The target was a protein containing a pyridine nucleotide-disulphide oxidoreductase dimerisation domain, and the sequence used may represent only part of it. The site was a surface of β-strands, bordered by loops and helical segments carrying charged side chains.

Target sequence: MIKVNDQLQTSQTNIYAAGDVTGLMPLETVAAKQGNIAALNMFENAGRTINYLEIPSAVFTSPEVASVGMTEKEYAEKYNVCLCRTISFEHVEKAAAIKDRSGLIRMVLDPKTMEVIGVHIIGPMAADIITAATYAIKNKMTVYDIRDTVHVFPTLSEVIKKAAQSFDQSPDDMACCVE

The binder was a 70-residue minibinder with this starting sequence: MEEINLPKGLKAIIKDDGTYDIILEDVDNYKTPEEYADAYSDMLDVLEEKLKDNPLQQARIRFARRVLGR

A model of the two together, with the target as the first chain:
């Protein structure tokens, strides 16, 4: 069992997450810790809750793997719809500069609000990049908010903006559906 | 240390401590991101079998599959 503290930090392993992302810590155990924090905030009338979609996970293989929020499959199973795009790091200028263009990012939106509800990355610095996605989810940013945000160029984090830009095409023109 | 090679320059290395890395020679060998994700998943299939007695690596493989949607 990987131990997770009350601040959603795992032990000093290659896995940094809340929840049973790897099978090393039971999901109910992590969820119980998060529920206790959320309950304390509600009883104190602070109005703060822990949104479980805001909890990122990472695995430090090469390439790194990182994730926050819902996958398109999880969203579709719950709501019978999905809106997502997958793009590669192939066209990320910083990835070319470091000679590591191997990678993928998947971005999942709520199709009614266009809010980002999931970001999933395999690639260079995925664990560092995922924090920006976590903020986007926490603040209920839409894909439009991300496109309107100035991103430093060239950086690997630009992959988030490129994923957002991939939604410029009509959903009917893009292959990203639940089957 | 064991090396696994799949088509289009996709390689995995299983280290002596049982951990693995996946190395892609050239992303340009794939026409679409989905083709690369499929190839990555094919490599995970091989790693899953070769590391079947390693629960930590099985957990990492499951995480990667969720990220890929595969």
């Amino acid at each position: 069992m990987i131990k997770v503290n009350d601040q959603l930090q795992t032990s000093q392993t290659n896995i940094y997450a809340a929840g049973d992302v790897t099978g090393l810590m039971p999901l109910e155990t992590v969820a119980a810790k998060q529920g206790n924090i959320a309950a304390l905030n509600m009883f104190e009338n602070a109005g703060r809750t822990i949104n479980y979609l805001e909890i990122p996970s990472a695995v430090f293989t090469s390439p790194e793997v990182a994730s926050v929020g819902m996958t398109e499959k999880e969203y579709a199973e719950k709501y019978n719809v999905c809106l997502c795009r997958t793009i590669s790091f192939e066209h990320v200028e910083k990835a070319a500069a470091i000679k590591d263009r191997s990678g993928l990012i998947r971005m999942v939106l709520d199709p009614k609000t266009m809010e980002v509800i999931g970001v999933h990355i395999i690639g260079p610095m995925a664990a560092d990049i995922i924090t920006a996605a976590t903020y986007a989810i926490k603040n209920k940013m839409t894909v439009y908010d991300i496109r309107d945000t100035v991103h430093v160029f060239p950086t690997l984090s630009e992959v988030i903006k490129k994923a957002a830009q991939s939604f410029d095409q009509s959903p009917d023109d893009m292959a990203c559906c639940v089957e | 240390m064991e090396e696994i090679n799949l088509p289009k320059g996709l390689k995995a290395i299983i280290k002596d401590d049982g951990t693995y890395d996946i190395i892609l020679e050239d992303v340009d060998n794939y026409k679409t991101p989905e083709e690369y994700a499929d190839a990555y998943s094919d490599m995970l299939d091989v790693l899953e079998e070769k590391l079947k007695d390693n629960p930590l690596q099985q957990a990492r493989i499951r995480f990667a599959r969720r990220v890929l949607g595969r």

Its third strand lay against the target loop around Ser62, its first helix against the region of Thr86 and Leu104, and its second helix across the strands bearing Val59, Val65 and Ile122. All structures and binding outcomes here were computed, not measured. Each mutant was made from and compared with the reference, the best design so far, which at first was the starting design.

The first mutant, F63D, gave a large loss in predicted binding relative to the reference. Binder Phe63, on the second helix, had rested against target Ser57, Ala58, Val59, Val65, Ala66 and Ser67, and with aspartate there the binder could not be placed reliably. These small, uncharged residues offer a good bed for an aromatic ring, whereas a carboxylate would cover less of it and be costly to strip of water.

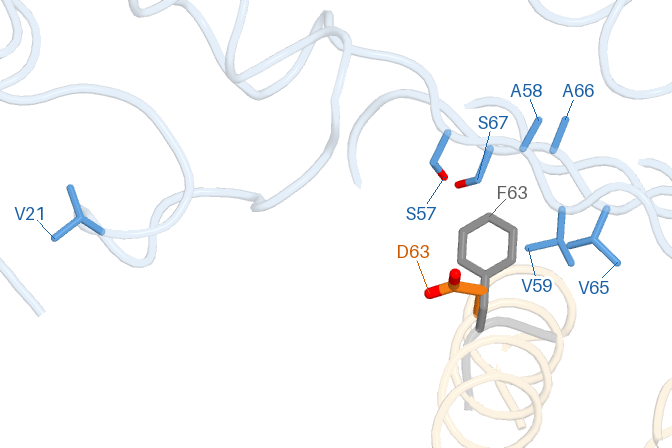
F63D beside target Ser57, Val59, Val65 and Ser67, with the old side chain gray, the new one orange and target residues blue. Dashes in these pictures mark polar contacts in a single prediction; the description keeps to bonds found in a majority of the models.

Per the model, D21L/Y40M/R66Y probably lowered affinity sharply. Binder Asp21 had hydrogen-bonded to the backbone of target Ser62, and Tyr40 on the first helix had lain against target Pro63 and Ile122. Arg66 on the second helix had hydrogen-bonded to target Ser67 and the Gly69 backbone, touched Thr71 and paired with Glu74. No dependable complex emerged, and the damage could not be assigned to one substitution.

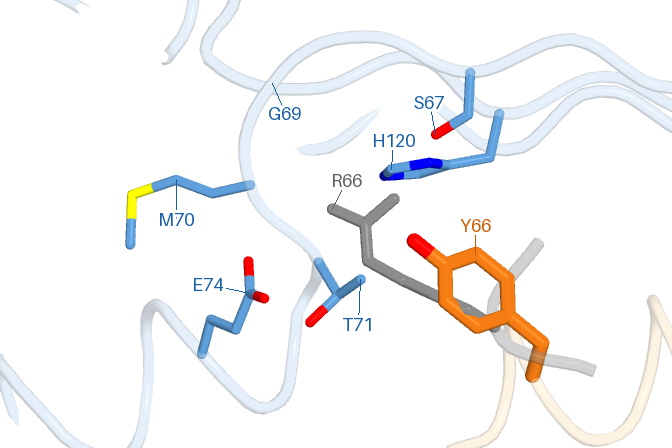
R66Y with target Ser67, Gly69, Thr71 and Glu74.

The computed affinity of the P33L mutant came out far behind the reference. Binder Pro33, early in the first helix, had sat against target Thr86 and Ile87, while the mutant had no well-defined binding mode. Proline is compact and restrains the backbone, so leucine may have spoiled the close fit, the start of the helix, or both.

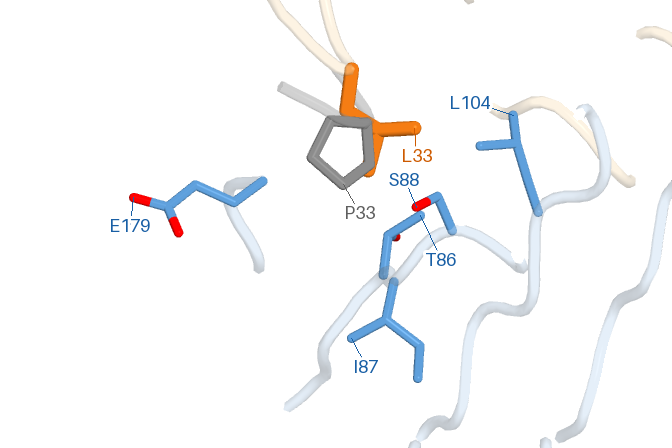
P33L with target Thr86, Ile87, Ser88 and Leu104.

As a result of A37M/A59L/R66P, much of the predicted affinity was lost. Binder Ala37 had only grazed target Leu104, and Ala59 had no persistent partner on the target. Proline at 66 removed the side chain that reached target Ser67 and Glu74 and could have distorted the second helix, but the placement was uncertain and either enlarged alanine might also have contributed.

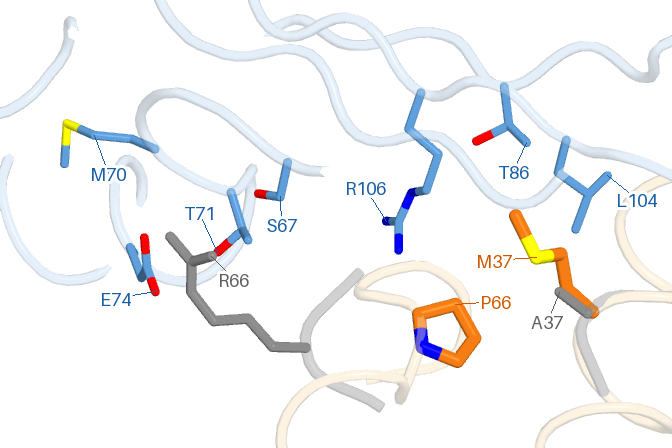
R66P and A37M, superimposed on the earlier design's pose, with target Ser67, Glu74, Leu104 and Arg106.

After I22E/E34D/R70I, the binder was expected to bind far more loosely. Its Ile22 had made a main-chain hydrogen bond with target Ser62, Glu34 had brushed target Thr86, and the terminal Arg70 had sat near the like charge of target Arg106. Removing that charge did not save the combination, which yielded no convincing complex. Glutamate can make the same backbone bond as isoleucine, so any harm at 22 may have come from unsettling the strand.

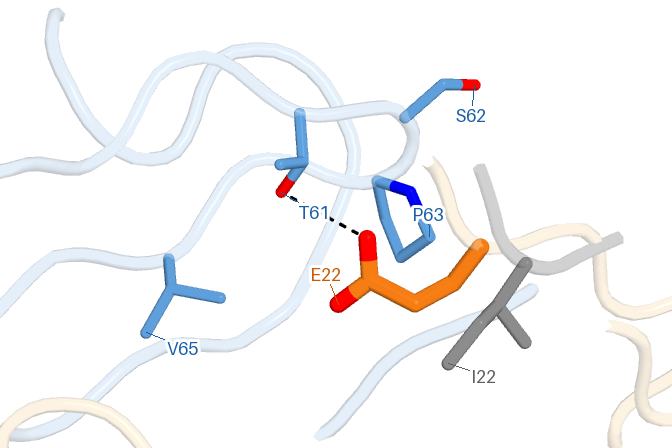
I22E with target Thr61, Ser62, Pro63 and Val65.

In the presence of V67Q, modelled binding appeared greatly diminished. Binder Val67, on the second helix, had nestled among target Val65, His120, Ile121 and Ile122, with a backbone hydrogen bond to Arg106. The mutant found no settled position, plausibly because a longer, polar amide suited this largely nonpolar spot poorly.

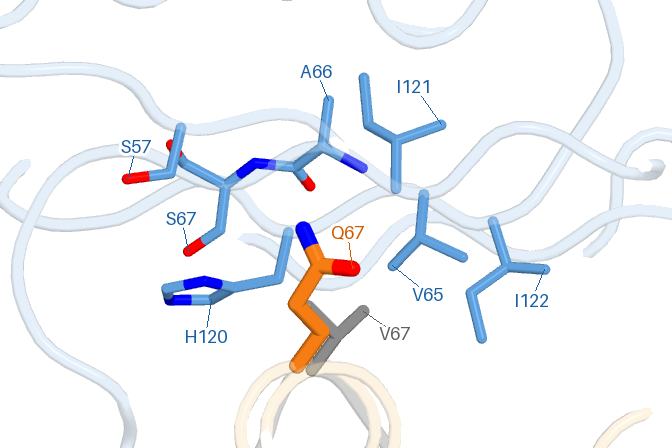
V67Q, superimposed on the earlier design's pose, with target Val65, His120, Ile121 and Ile122.

For R60E/V67Y/L68D, the result was a large loss in predicted binding. Binder Arg60 had leaned on target Val59, and both Val67 and Leu68 had touched target Ile122. The second helix now presented acids and a bulky ring toward hydrophobic surface. Any of these could have hurt, and there was no trustworthy structure to distinguish them.

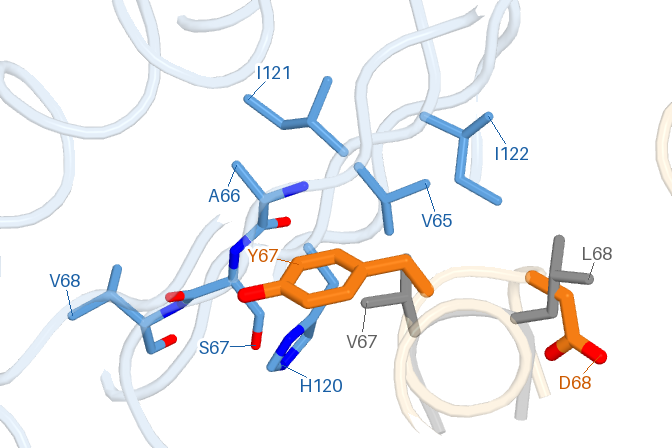
V67Y and L68D, superimposed on the earlier design's pose, with target Val65, His120, Ile121 and Ile122.

According to the model, V67L probably cut affinity severely. Leucine preserved the hydrophobic character that valine had offered to target Val65, His120, Ile121 and Ile122, yet the binder no longer docked convincingly. Taken with glutamine, this suggested that size and shape mattered here, with the short, β-branched valine fitting where longer side chains did not.

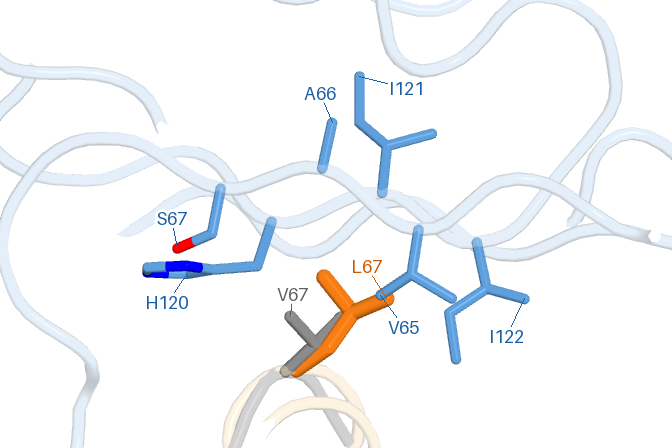
V67L, superimposed on the earlier design's pose, with target Val65, His120, Ile121 and Ile122.

Set against the reference, the predicted affinity of Y20H/D21L/G69D came out behind. Binder His20 lost the contact that tyrosine had made with target Thr61, and Leu21 took it up. Main-chain pairing with target Ser62 passed from binder Ile22 to Leu21 and Ile23, while binder Glu25 replaced Leu24 and Tyr36 against target Ser102, as though the strand had slipped. In the tail, Asp69 hydrogen-bonded to target Thr71 and the Glu72 and Lys73 backbones and formed a salt bridge with Arg106, but lay near the negative charge of Glu72. The rearrangement or that repulsion may have outweighed the new bonds.

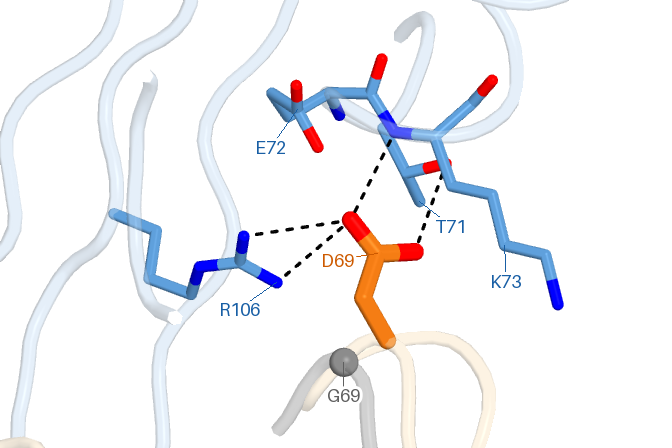
G69D with target Thr71, Glu72, Lys73 and Arg106.

With D28Q/A37V/V67M, a great deal of computed affinity was lost. Binder Asp28, in a loop, had paired with target Arg101 while lying close to Glu90, so glutamine removed both an attraction and a repulsion. Valine added bulk near target Leu104, and methionine lengthened the side chain facing target Val65. The complex was poorly defined, consistent with the other replacements of binder Val67, although this mutant did not isolate that substitution.

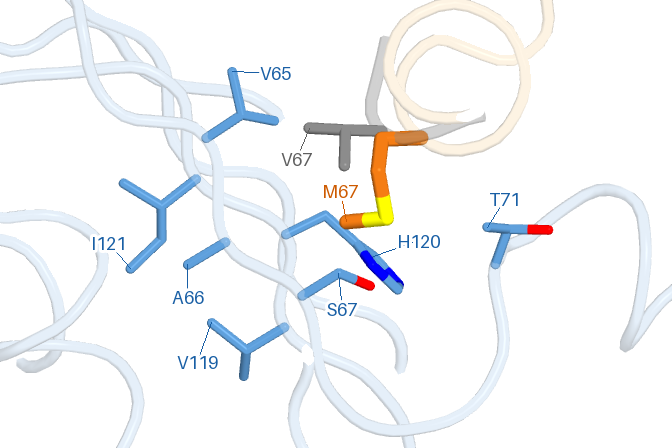
V67M, superimposed on the earlier design's pose, with target Val65, Ser67, His120 and Ile121.

After L68I, the binder was predicted to bind about as before. At the end of the second helix, isoleucine kept both leucine's contact with target Ile122 and its backbone hydrogen bond to Arg106. This position apparently tolerated altered branching better than its neighbour did, but the substitution was not carried forward.

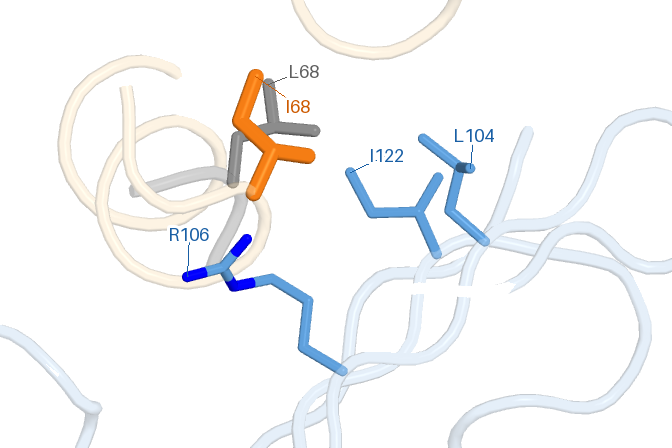
L68I with target Leu104, Arg106 and Ile122.

With R66D present, modelled binding appeared essentially unaffected, and the reference stayed the same. Aspartate gave up arginine's bonds to target Ser67, Gly69 and Glu74 and merely skimmed Thr71. The contacts did not explain why a charge reversal cost so little, but the result suggested that this polar network was dispensable.

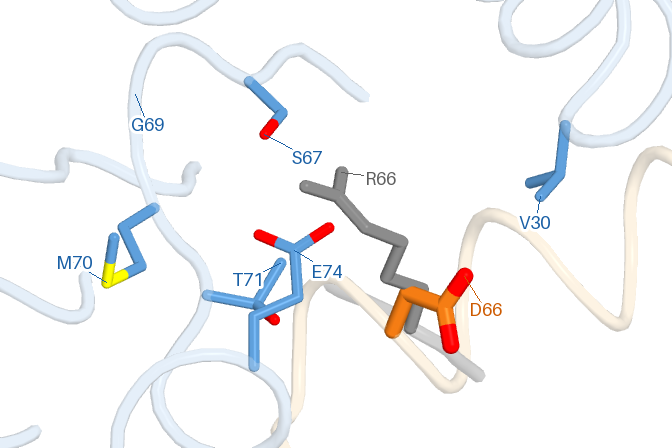
R66D with target Ser67, Gly69, Thr71 and Glu74.

For R66K, the result was a gain in predicted binding, and this mutant became the reference. Binder Lys66 retained the contact with target Thr71 and the salt bridge to Glu74, without arginine's hydrogen bonds to Ser67 and Gly69. No new contact accounted for the gain, and since aspartate had been tolerated, a need for positive charge could not explain it either.

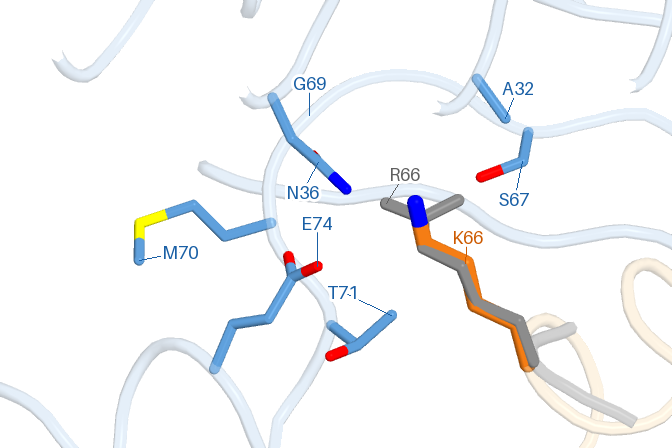
R66K with target Ser67, Gly69, Thr71 and Glu74.

Per the model, D21S probably boosted affinity, and it joined Lys66 in the reference. In the preceding design, Asp21 on the binder's third strand had rested against target Ser62, whereas serine made only glancing contact. The benefit may have come from removing a charge at the interface edge, or from serine suiting a strand better than aspartate.

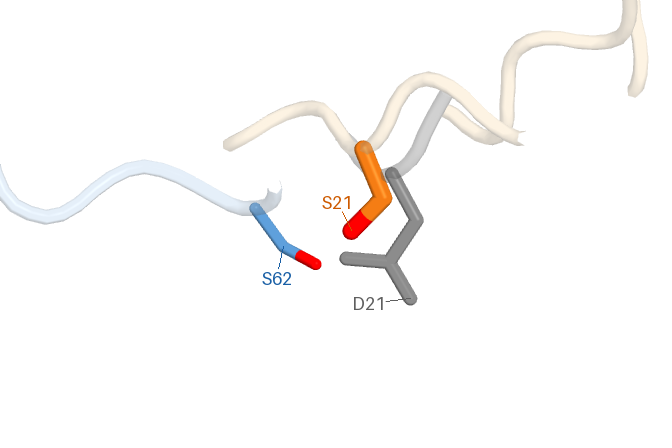
D21S with target Ser62.

The computed affinity of S21T/E34N/F63M came out behind this new reference. Binder Thr21 restored closer contact with target Ser62, and Asn34 remained as marginal to target Thr86 as glutamate had been. Met63 covered most of the phenylalanine's patch but missed target Ala58, while binder Val67 regained a backbone hydrogen bond to target Arg106 that the reference lacked. A flexible chain may have been an imperfect substitute for the flat ring, though its effect could not be separated from the others.

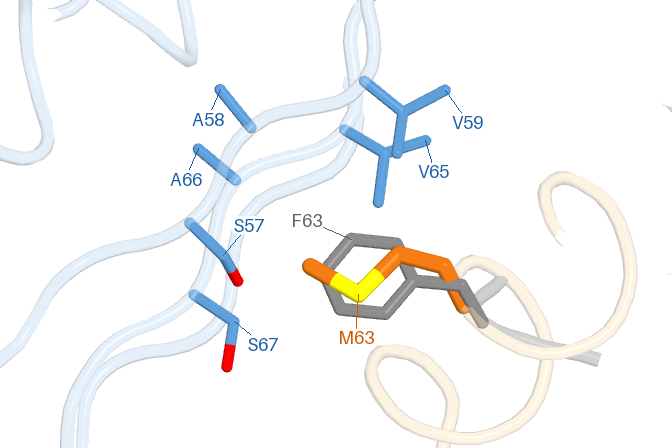
F63M with target Ser57, Ala58, Val59, Val65, Ala66 and Ser67.

As a result of Y36K/A37E/K66R, predicted affinity was gained, and all three substitutions passed into the reference. Binder Tyr36 had touched target Ser102 and Leu104 and hydrogen-bonded to the Ser102 backbone. Lys36 kept that packing, but bonded instead to target Ser88 and the backbones of Arg101 and Gly103, as suits an amine on a long, flexible stem. Glu37 reached target Arg106 to form a salt bridge unavailable to alanine, and Arg66 recovered its original network.

The binder also shifted. Its Val27 met target Ser102, and Tyr40 gained contact with target Leu104 and a hydrogen bond to the Ser102 backbone. In exchange, binder Asp26 lost its salt bridge to target Arg101, and Val67 and Leu68 left target Ile122. Because arginine at 66 had earlier fared worse than lysine, the first-helix pair seemed the likelier source of the gain, though neither was tested alone.

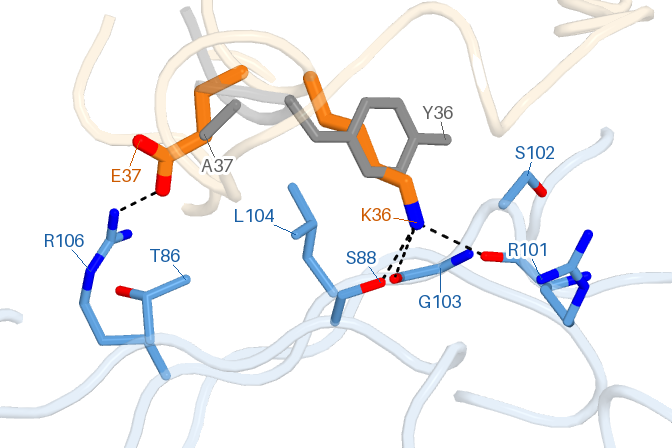
Y36K and A37E with target Ser88, Arg101, Ser102, Gly103, Leu104 and Arg106.

After E37H/Y40L/R62H, the binder was expected to bind much more loosely. Its His37 lost the salt bridge and only brushed target Leu104 and Arg106. Leu40 scarcely reached target Leu104 and gave up tyrosine's contacts with Pro63, Ile122 and Ser102, while position 62 had no lasting target contact in either form. Binder Ala64 picked up target Val65, but the backbone hydrogen bonds from Val67 and Gly69 to target Arg106 and Lys73, respectively, disappeared. A weakened grip by the first helix was the simplest inference.

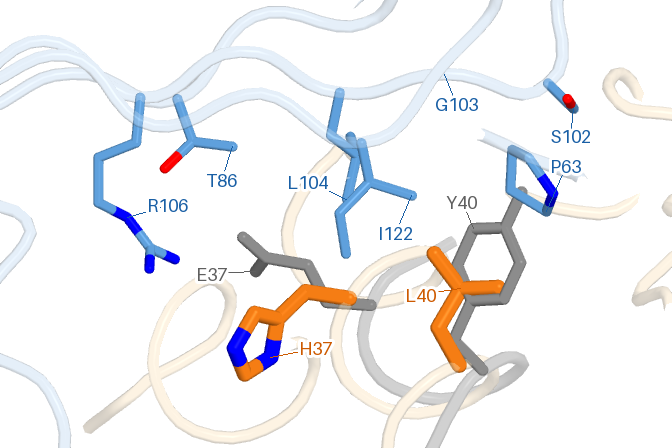
Y40L and E37H with target Pro63, Ser102, Leu104, Arg106 and Ile122.

The best design overall was therefore the one produced by Y36K/A37E/K66R. With position 66 back at arginine, it differed from the start by D21S/Y36K/A37E. Its interface was modelled with confidence, and it was predicted to bind far better than the starting design.

Final sequence: MEEINLPKGLKAIIKDDGTYSIILEDVDNYKTPEEKEDAYSDMLDVLEEKLKDNPLQQARIRFARRVLGR

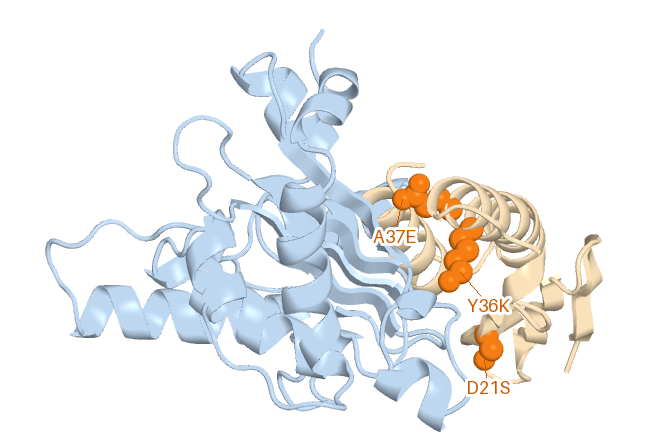
The whole final complex, with the target pale blue, the binder pale orange and the side chains that differ from the start as orange spheres.

Taken together, the predictions favored a binder with an aromatic ring at 63 over the target strands around Val59 and Val65, a compact valine at 67 beside target His120 and Ile121, and proline at 33 against target Thr86 and Ile87. On the evidence of combined substitutions, they also favored lysine at 36 for the target's Arg101 to Gly103 loop, glutamate at 37 for target Arg106, and tyrosine at 40 spanning target Pro63, Leu104 and Ile122. The binder's strand did best with a small, neutral serine at 21 and with Ile22 paired to the backbone of target Ser62. Binder position 68 accepted leucine or isoleucine, and 66 tolerated either charge, with lysine ahead in the direct comparison. The predictions argued against an acid at 63, anything longer than valine at 67, leucine at 33, and combinations that displaced the strand or stripped the first helix of its contacts.